Scientist: What is the target?

Colleague: It is a cyclic nucleotide-binding domain-containing protein from Sphingobacterium, possibly just one domain of it. The site combines a largely hydrophobic helical surface with neighbouring strands and loops.

Scientist: The target sequence is MFNQLFENLFPLPEAARSKLFAHFEQVEFKRGDYVIKEGDYSSNLFVIESGLIRQYGWSKKGEFTQWIGTANHFVTDLASFIFDVPSKWNFQCISDCRMYCLSKSDYQKMESEVVEWNKFEKAFLAKCFGAMEQRISDFICLTAEERYQQYFEQYKSLFYQIPLQYIASVLGMSPETLSRIRAKMSS

The starting design, a 63-residue minibinder, is SDEDEEWYPIIREMIEFIVRKYAKLRPGVDPEEVTEEIMDFLDDHGLNGKAGFLSYLSSLANQ

The two are predicted to dock like this:
């Protein structure tokens, strides 16, 4: 059965969405499993049904967490998936996860089988650039406390399932700074 | 790599365009300083080349 998750992620006509969904296979991962490892070539695109996934890489200062994904999010290193370059990121389950998996070969079939596919890809790329614009705008216009509050509202109760150090890394602050902000906002 | 060197000025131009758009809204913001601060962040995290930047950009689409 086609669900609302797919409608939001793939704004395609119903017939095209049904064809696309038929190519996805359900897969399960345990906490600690790697969905994508840095240095590997990504051959799959995933959509999270349930669970928490950490995207992390390495900076000159050590490991950093770029993003925490949950239900309704894509998991792929898009540059690796599209351009056949090694992944820059690790995507690791920080809980048990259920996901839908689309192979690269099936993705390529959609390009030839779905007339709306190029329009969909263009819309997705525009969303990526819009998200970059929003992040830069937030960096210029919001305080650290305001970025914290946005993040908390996004995750709500799931916020407490994410280790504090990963959240601090995502928000670009030290765990000590995050702890002070959290204490201040709770009072 | 040669491809990463080709992408650096493209990435910088996109960042600067966005920064200048929003810096107008905030008194005291120097758009060149903010642009360099963002480019330094990308460099420190290995994200200022083609693969790194595209991976970073796509991770934001889920926001």

How should I read the outcomes?

Colleague: All structures and outcomes here are computed from models of the interface, and none is measured. Each design is compared with the reference, the best design so far.

Scientist: What does p.Leu47Phe/p.Tyr56Ser do to the binder?

Colleague: It gives a predicted loss. In the reference, loop residue Leu47 rests on the target's Trp89, and Tyr56 in helix 3 on its Gln66. The mutant has no reliable placement, so either crowding by phenylalanine or removal of the tyrosine ring could be responsible.

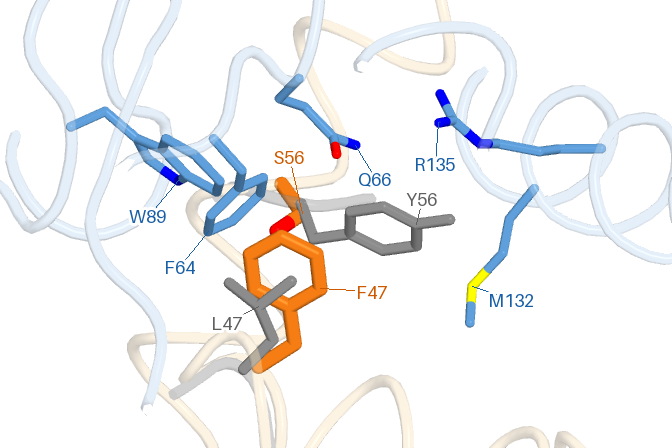
The p.Leu47Phe/p.Tyr56Ser sites near target Gln66 and Trp89, with old side chains gray, new ones orange and target residues blue. These views use one predicted model apiece and draw its polar contacts as dashes; some don't hold up in repeat predictions, and the text doesn't count them.

Scientist: And p.Val34Thr/p.Ser58Gly?

Colleague: The modelled interaction gets stronger, making this the reference. In helix 2, Val34 touches the target's Phe139 and Ile140, while the similarly shaped Thr34 keeps only Ile140. In helix 3, Ser58 lies against target Leu78, which Gly58 merely grazes. The binder's Leu57 also loses target Cys128. These reduced contacts don't explain the gain.

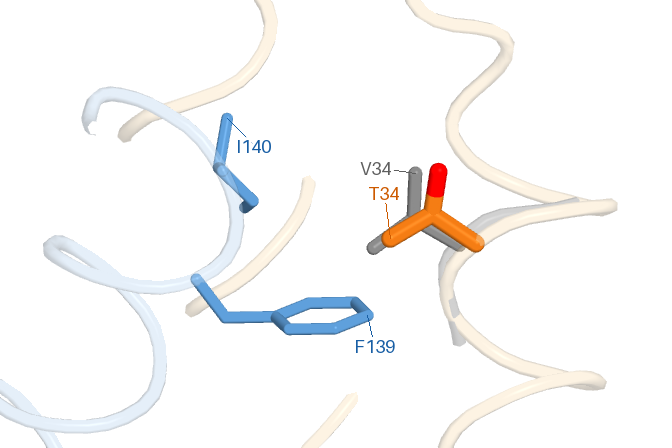
The p.Val34Thr mutation beside target Phe139 and Ile140.

Scientist: How does p.Ile15Tyr/p.Tyr22Leu fare?

Colleague: It scores far below the reference, with no dependable binding mode. Both positions are in helix 1. Ile15 sits on the target's Ile136, while Tyr22 hydrogen-bonds to its Glu133 and leans on Ser137. Leucine cannot make that bond, and tyrosine may be too bulky at 15.

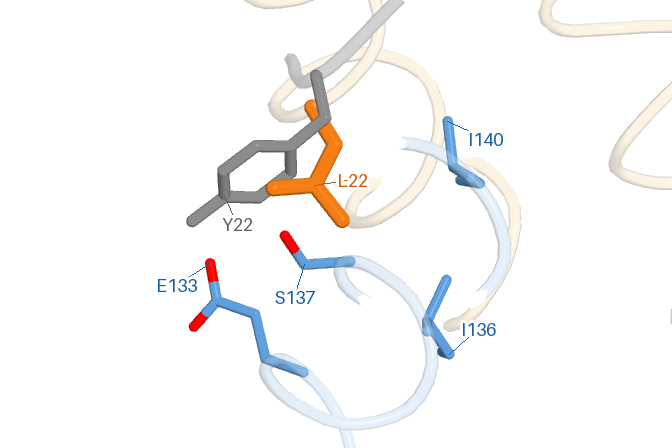
The p.Tyr22Leu mutation near target Glu133, Ile136, Ser137 and Ile140.

Scientist: What about p.Ala61Trp?

Colleague: Predicted binding is essentially unchanged, so the reference stays. Ala61 in helix 3 touches the target's Phe124, and tryptophan adds Phe74 and Cys128. Elsewhere, binder Leu57 regains Cys128 and Arg26 hydrogen-bonds to the backbone of target Cys141. There seems to be room for a large ring, but the extra contact brings no clear benefit.

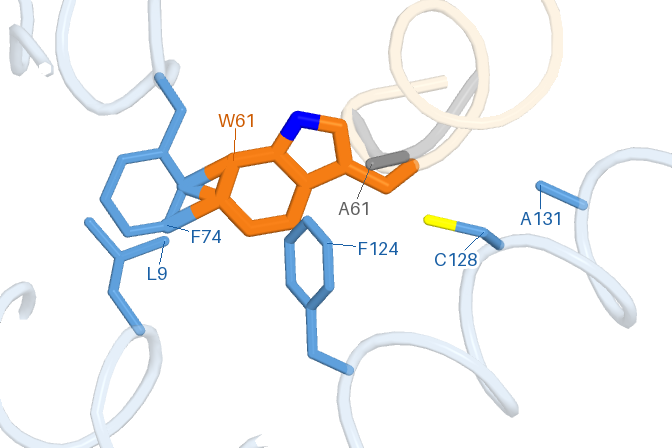
The p.Ala61Trp mutation among target Phe74, Phe124 and Cys128.

Scientist: What happens with p.His45Arg?

Colleague: It is a better predicted binder and becomes the reference. Both side chains at this helix 2 position lie against the target's Ser59 and Phe64. New contacts appear elsewhere, from binder Met14, Tyr22 and Arg26 to target Met132, Cys141 and Ile140, respectively. Arginine's length or positive charge may help the whole binder settle, though its own partners are unchanged.

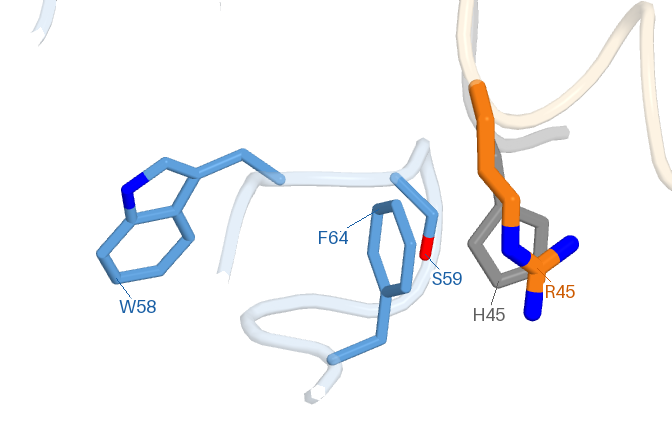
The p.His45Arg mutation beside target Trp58, Ser59 and Phe64.

Scientist: And p.Ile18Glu/p.Tyr56Phe?

Colleague: That pair is expected to reduce affinity sharply, and its placement is uncertain. Ile18 in helix 1 covers the target's Glu133 and Ile136, so glutamate would bring a negative charge beside another acid and a hydrophobic group. That seems harsher than removing the hydroxyl from Tyr56, which touches target Gln66 and Met132, but the effects aren't separated.

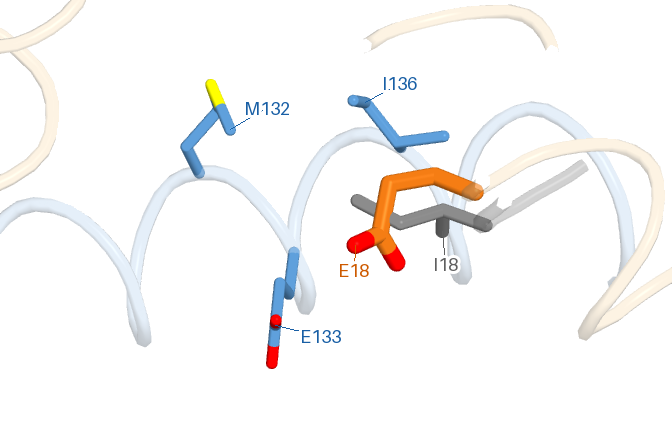
The p.Ile18Glu mutation near target Met132, Glu133 and Ile136.

Scientist: What comes of p.Asp43Asn/p.Ser59Lys?

Colleague: A large predicted loss, without a trustworthy model of the complex. Asp43 in helix 2 forms a salt bridge with the target's Lys60, which neutral asparagine cannot sustain. The binder's Ser59 in helix 3 hydrogen-bonds to target Gln66, where a long lysine may not fit.

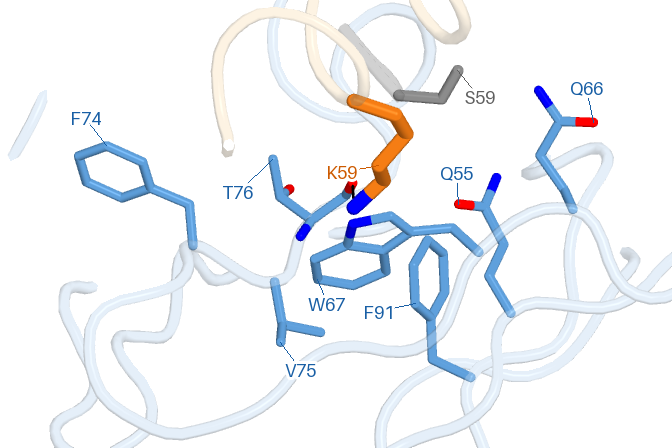
The p.Ser59Lys mutation near target Gln55, Gln66, Trp67 and Phe74.

Scientist: How about p.Val19Tyr/p.Arg26Tyr?

Colleague: The modelled interaction gets much weaker. Val19 in helix 1 and Arg26 in the following loop both contact the target's Ile140. Two rigid rings might crowd that residue, but the mutant's position is too uncertain to show it.

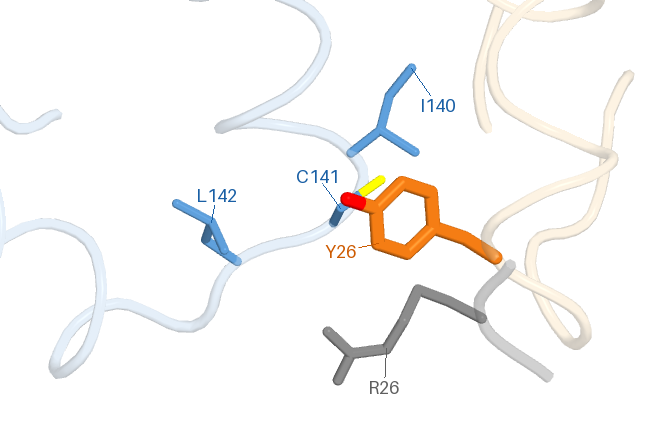
The p.Arg26Tyr mutation beside target Ile140, Cys141 and Leu142.

Scientist: What does p.Lys50Ser/p.Phe53Glu do?

Colleague: It makes a far poorer predicted binder, with no settled arrangement. In helix 3, Lys50 lies along the target's Phe83 and Phe53 against its Met132. Serine lacks lysine's long hydrocarbon stem, and glutamate puts a charge against a nonpolar surface, so both could weaken the packing.

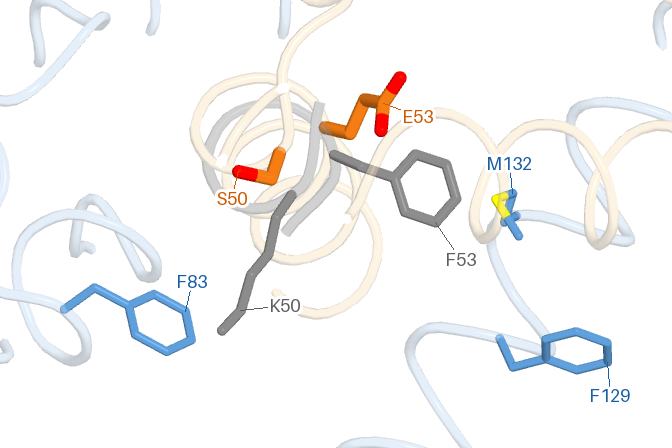
The p.Lys50Ser/p.Phe53Glu sites near target Phe83, Phe129 and Met132.

Scientist: And p.Arg45Glu/p.Gly58Ser?

Colleague: This scores well below the reference and cannot be placed reliably. Arg45 rests on the target's Ser59 and Phe64, while Gly58 just brushes its Leu78. The starting design accommodates Ser58, so I suspect the charge reversal at 45, although the pair doesn't isolate it.

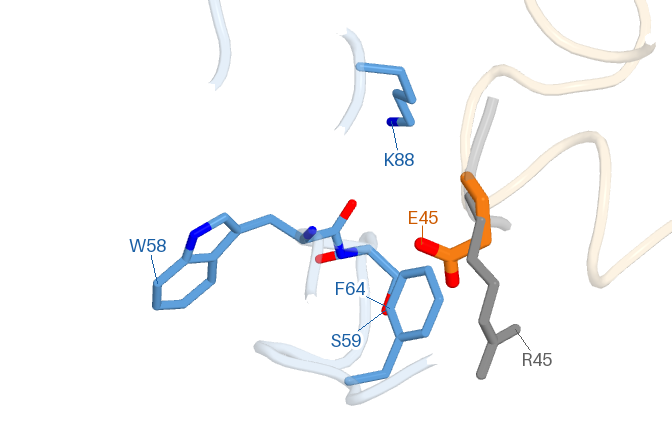
The p.Arg45Glu mutation near target Ser59, Phe64 and Lys88.

Scientist: What about p.Ile38Thr/p.Ser55Gln?

Colleague: Affinity is expected to fall steeply, and no convincing complex emerges. Ile38 in helix 2 meets the target's Ile136, and threonine offers less hydrophobic surface. Ser55 in helix 3 hydrogen-bonds to target Asp77 and Trp89. Glutamine can also form hydrogen bonds, but may be too long for that geometry.

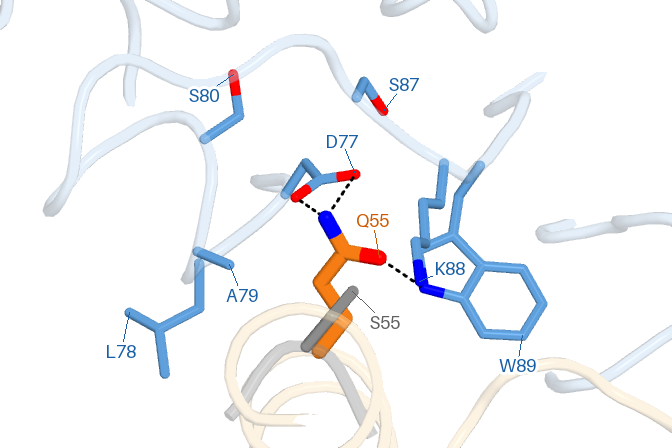
The p.Ser55Gln mutation near target Asp77, Lys88 and Trp89.

Scientist: How does p.Arg26Lys/p.Phe53Asp compare?

Colleague: It brings a large predicted loss, leaving the binding mode unresolved. Arg26 touches the target's Ile140, and lysine keeps a long, positive side chain there. Aspartate replaces the ring that covers target Met132. Both designs with an acid at 53 fare badly, which suggests a need for hydrophobic packing, though each carries another mutation.

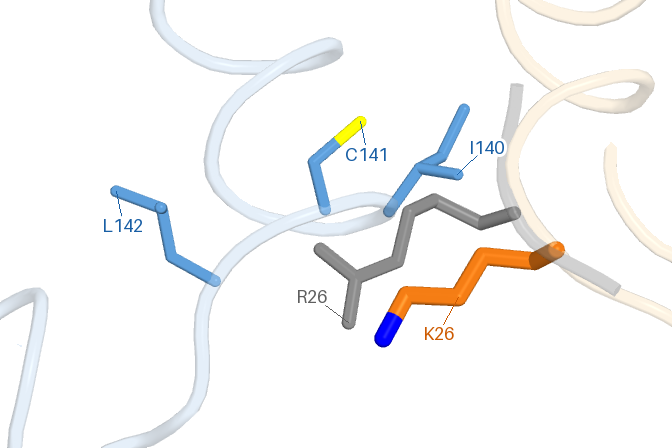
The p.Arg26Lys mutation near target Ile140, Cys141 and Leu142.

Scientist: And p.Phe17Pro/p.Arg26Lys?

Colleague: This yields a predicted gain and becomes the reference. Lys26 keeps arginine's contact with the target's Ile140 and adds Cys141, while binder Met14 loses target Met132. Neither phenylalanine nor proline at 17 steadily touches the target, though proline could reshape helix 1. The credit can't be divided, but lysine is tolerated here, which points further to Asp53 as the previous design's problem.

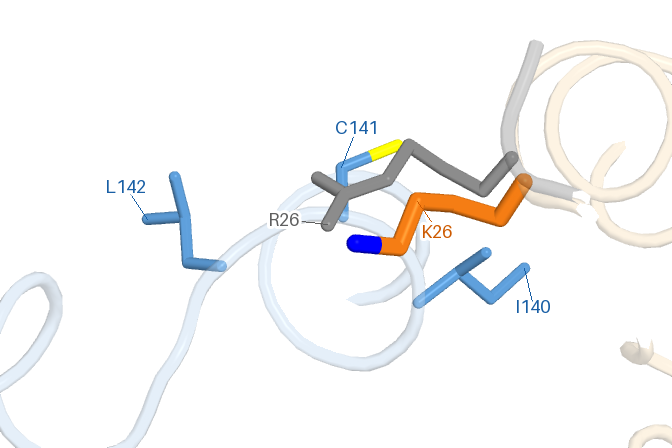
The p.Arg26Lys mutation with target Ile140, Cys141 and Leu142.

Scientist: What does p.Leu47Gln do alone?

Colleague: The modelled interaction becomes far weaker. Glutamine still lies against the target's Trp89, as leucine does, but binder Arg45 loses target Ser59. A polar amide is probably a poorer partner for the tryptophan ring than leucine's hydrocarbon branch, so keeping a contact need not preserve its value.

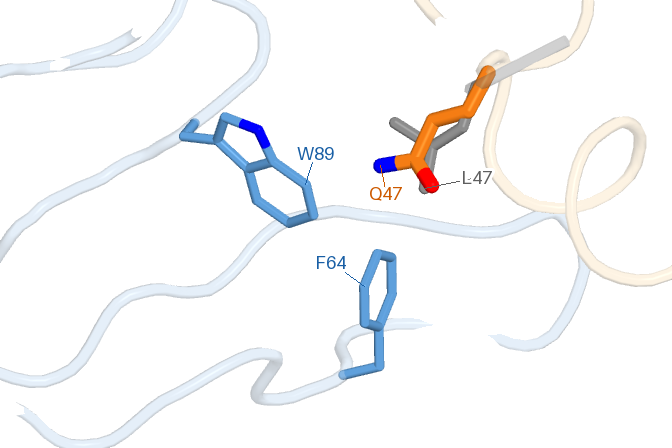
The p.Leu47Gln mutation beside target Phe64 and Trp89.

Scientist: And p.Met14Ile/p.Leu47Gln together?

Colleague: The pair scores below the reference, though by less than p.Leu47Gln alone. In helix 1, Ile14 sits against the target's Phe129, which Met14 hardly reaches. Gln47 keeps Trp89 and hydrogen-bonds to target Gln66, while Arg45 again loses Ser59. Binder Tyr56, Leu60 and Gln63 pick up target Met132, Arg135 and Ala131, respectively. Isoleucine appears to offset part of glutamine's cost.

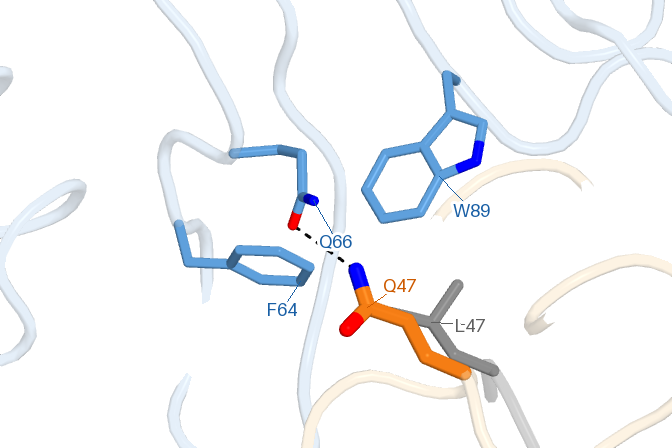
The p.Leu47Gln mutation near target Phe64, Gln66 and Trp89.

Scientist: What about p.Met14Ile/p.Lys24Pro?

Colleague: It is expected to enhance affinity and becomes the reference. Ile14 again turns methionine's glancing contact with the target's Phe129 into proper packing. Position 24, late in helix 1, has no steady target contact as lysine or proline, and binder Tyr22 loses target Cys141. A benefit from isoleucine fits the previous comparison, but proline may contribute too.

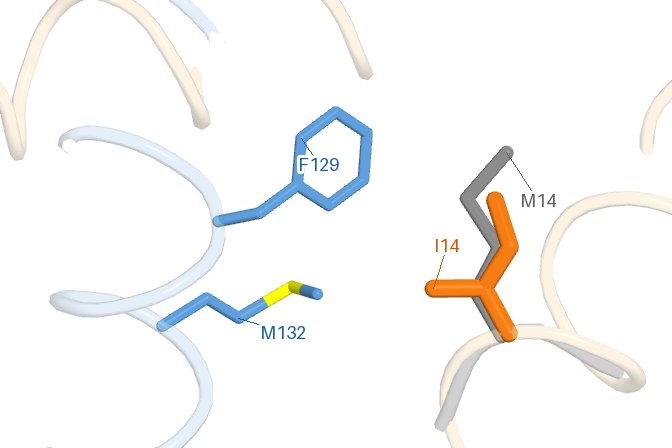
The p.Met14Ile mutation beside target Phe129 and Met132.

Scientist: Which design is best overall?

Colleague: That one, which carries p.Met14Ile/p.Phe17Pro/p.Lys24Pro/p.Arg26Lys/p.Val34Thr/p.His45Arg/p.Ser58Gly. It is a far better predicted binder than the start, with a confidently modelled interface.

Its sequence is SDEDEEWYPIIREIIEPIVRKYAPLKPGVDPEETTEEIMDFLDDRGLNGKAGFLSYLGSLANQ

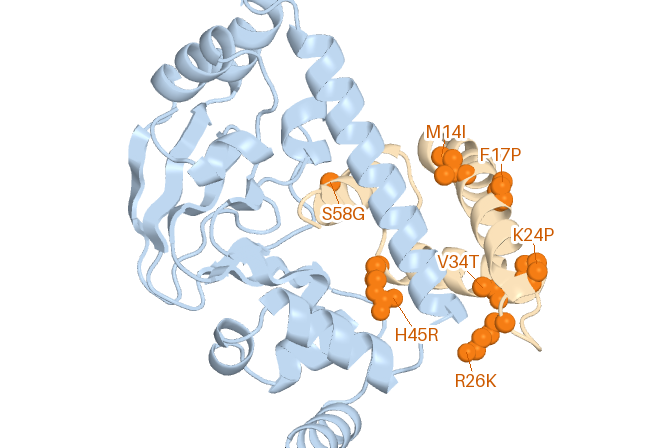
The final complex, with the target pale blue, the binder pale orange and the side chains that differ from the start as orange spheres.

Scientist: So what does this target want from a binder?

Colleague: The predictions favor hydrophobic cover over its helical surface. The binder's Ile14 meets target Phe129, Ile15, Ile18 and Ile38 meet Ile136, and Val19 meets Ile140. Phe53, Tyr56, Leu57 and Leu60 surround target Met132, while Lys50 and Leu54 cover Phe83. Near the strands, they favor leucine at binder position 47 against Trp89, and arginine at 45 against Ser59 and Phe64.

The best model also keeps well-matched polar partners. Binder Lys21 and Tyr22 pair with target Glu133, and Asp43 and Asp44 with Lys60. The small Ser55 and Ser59 hydrogen-bond to target Asp77 and Gln66, and Asn62 to the backbone of Phe74.

The clearest thing to avoid is glutamine at 47. Paired mutations also argue, less firmly, against acids at 18, 45 and 53, larger side chains at 15, 19, 55 and 59, and giving up the polar contacts at 22 and 43. Tryptophan at 61 adds contact without a predicted gain, so the predictions favor matching chemistry and fit over simply adding bulk.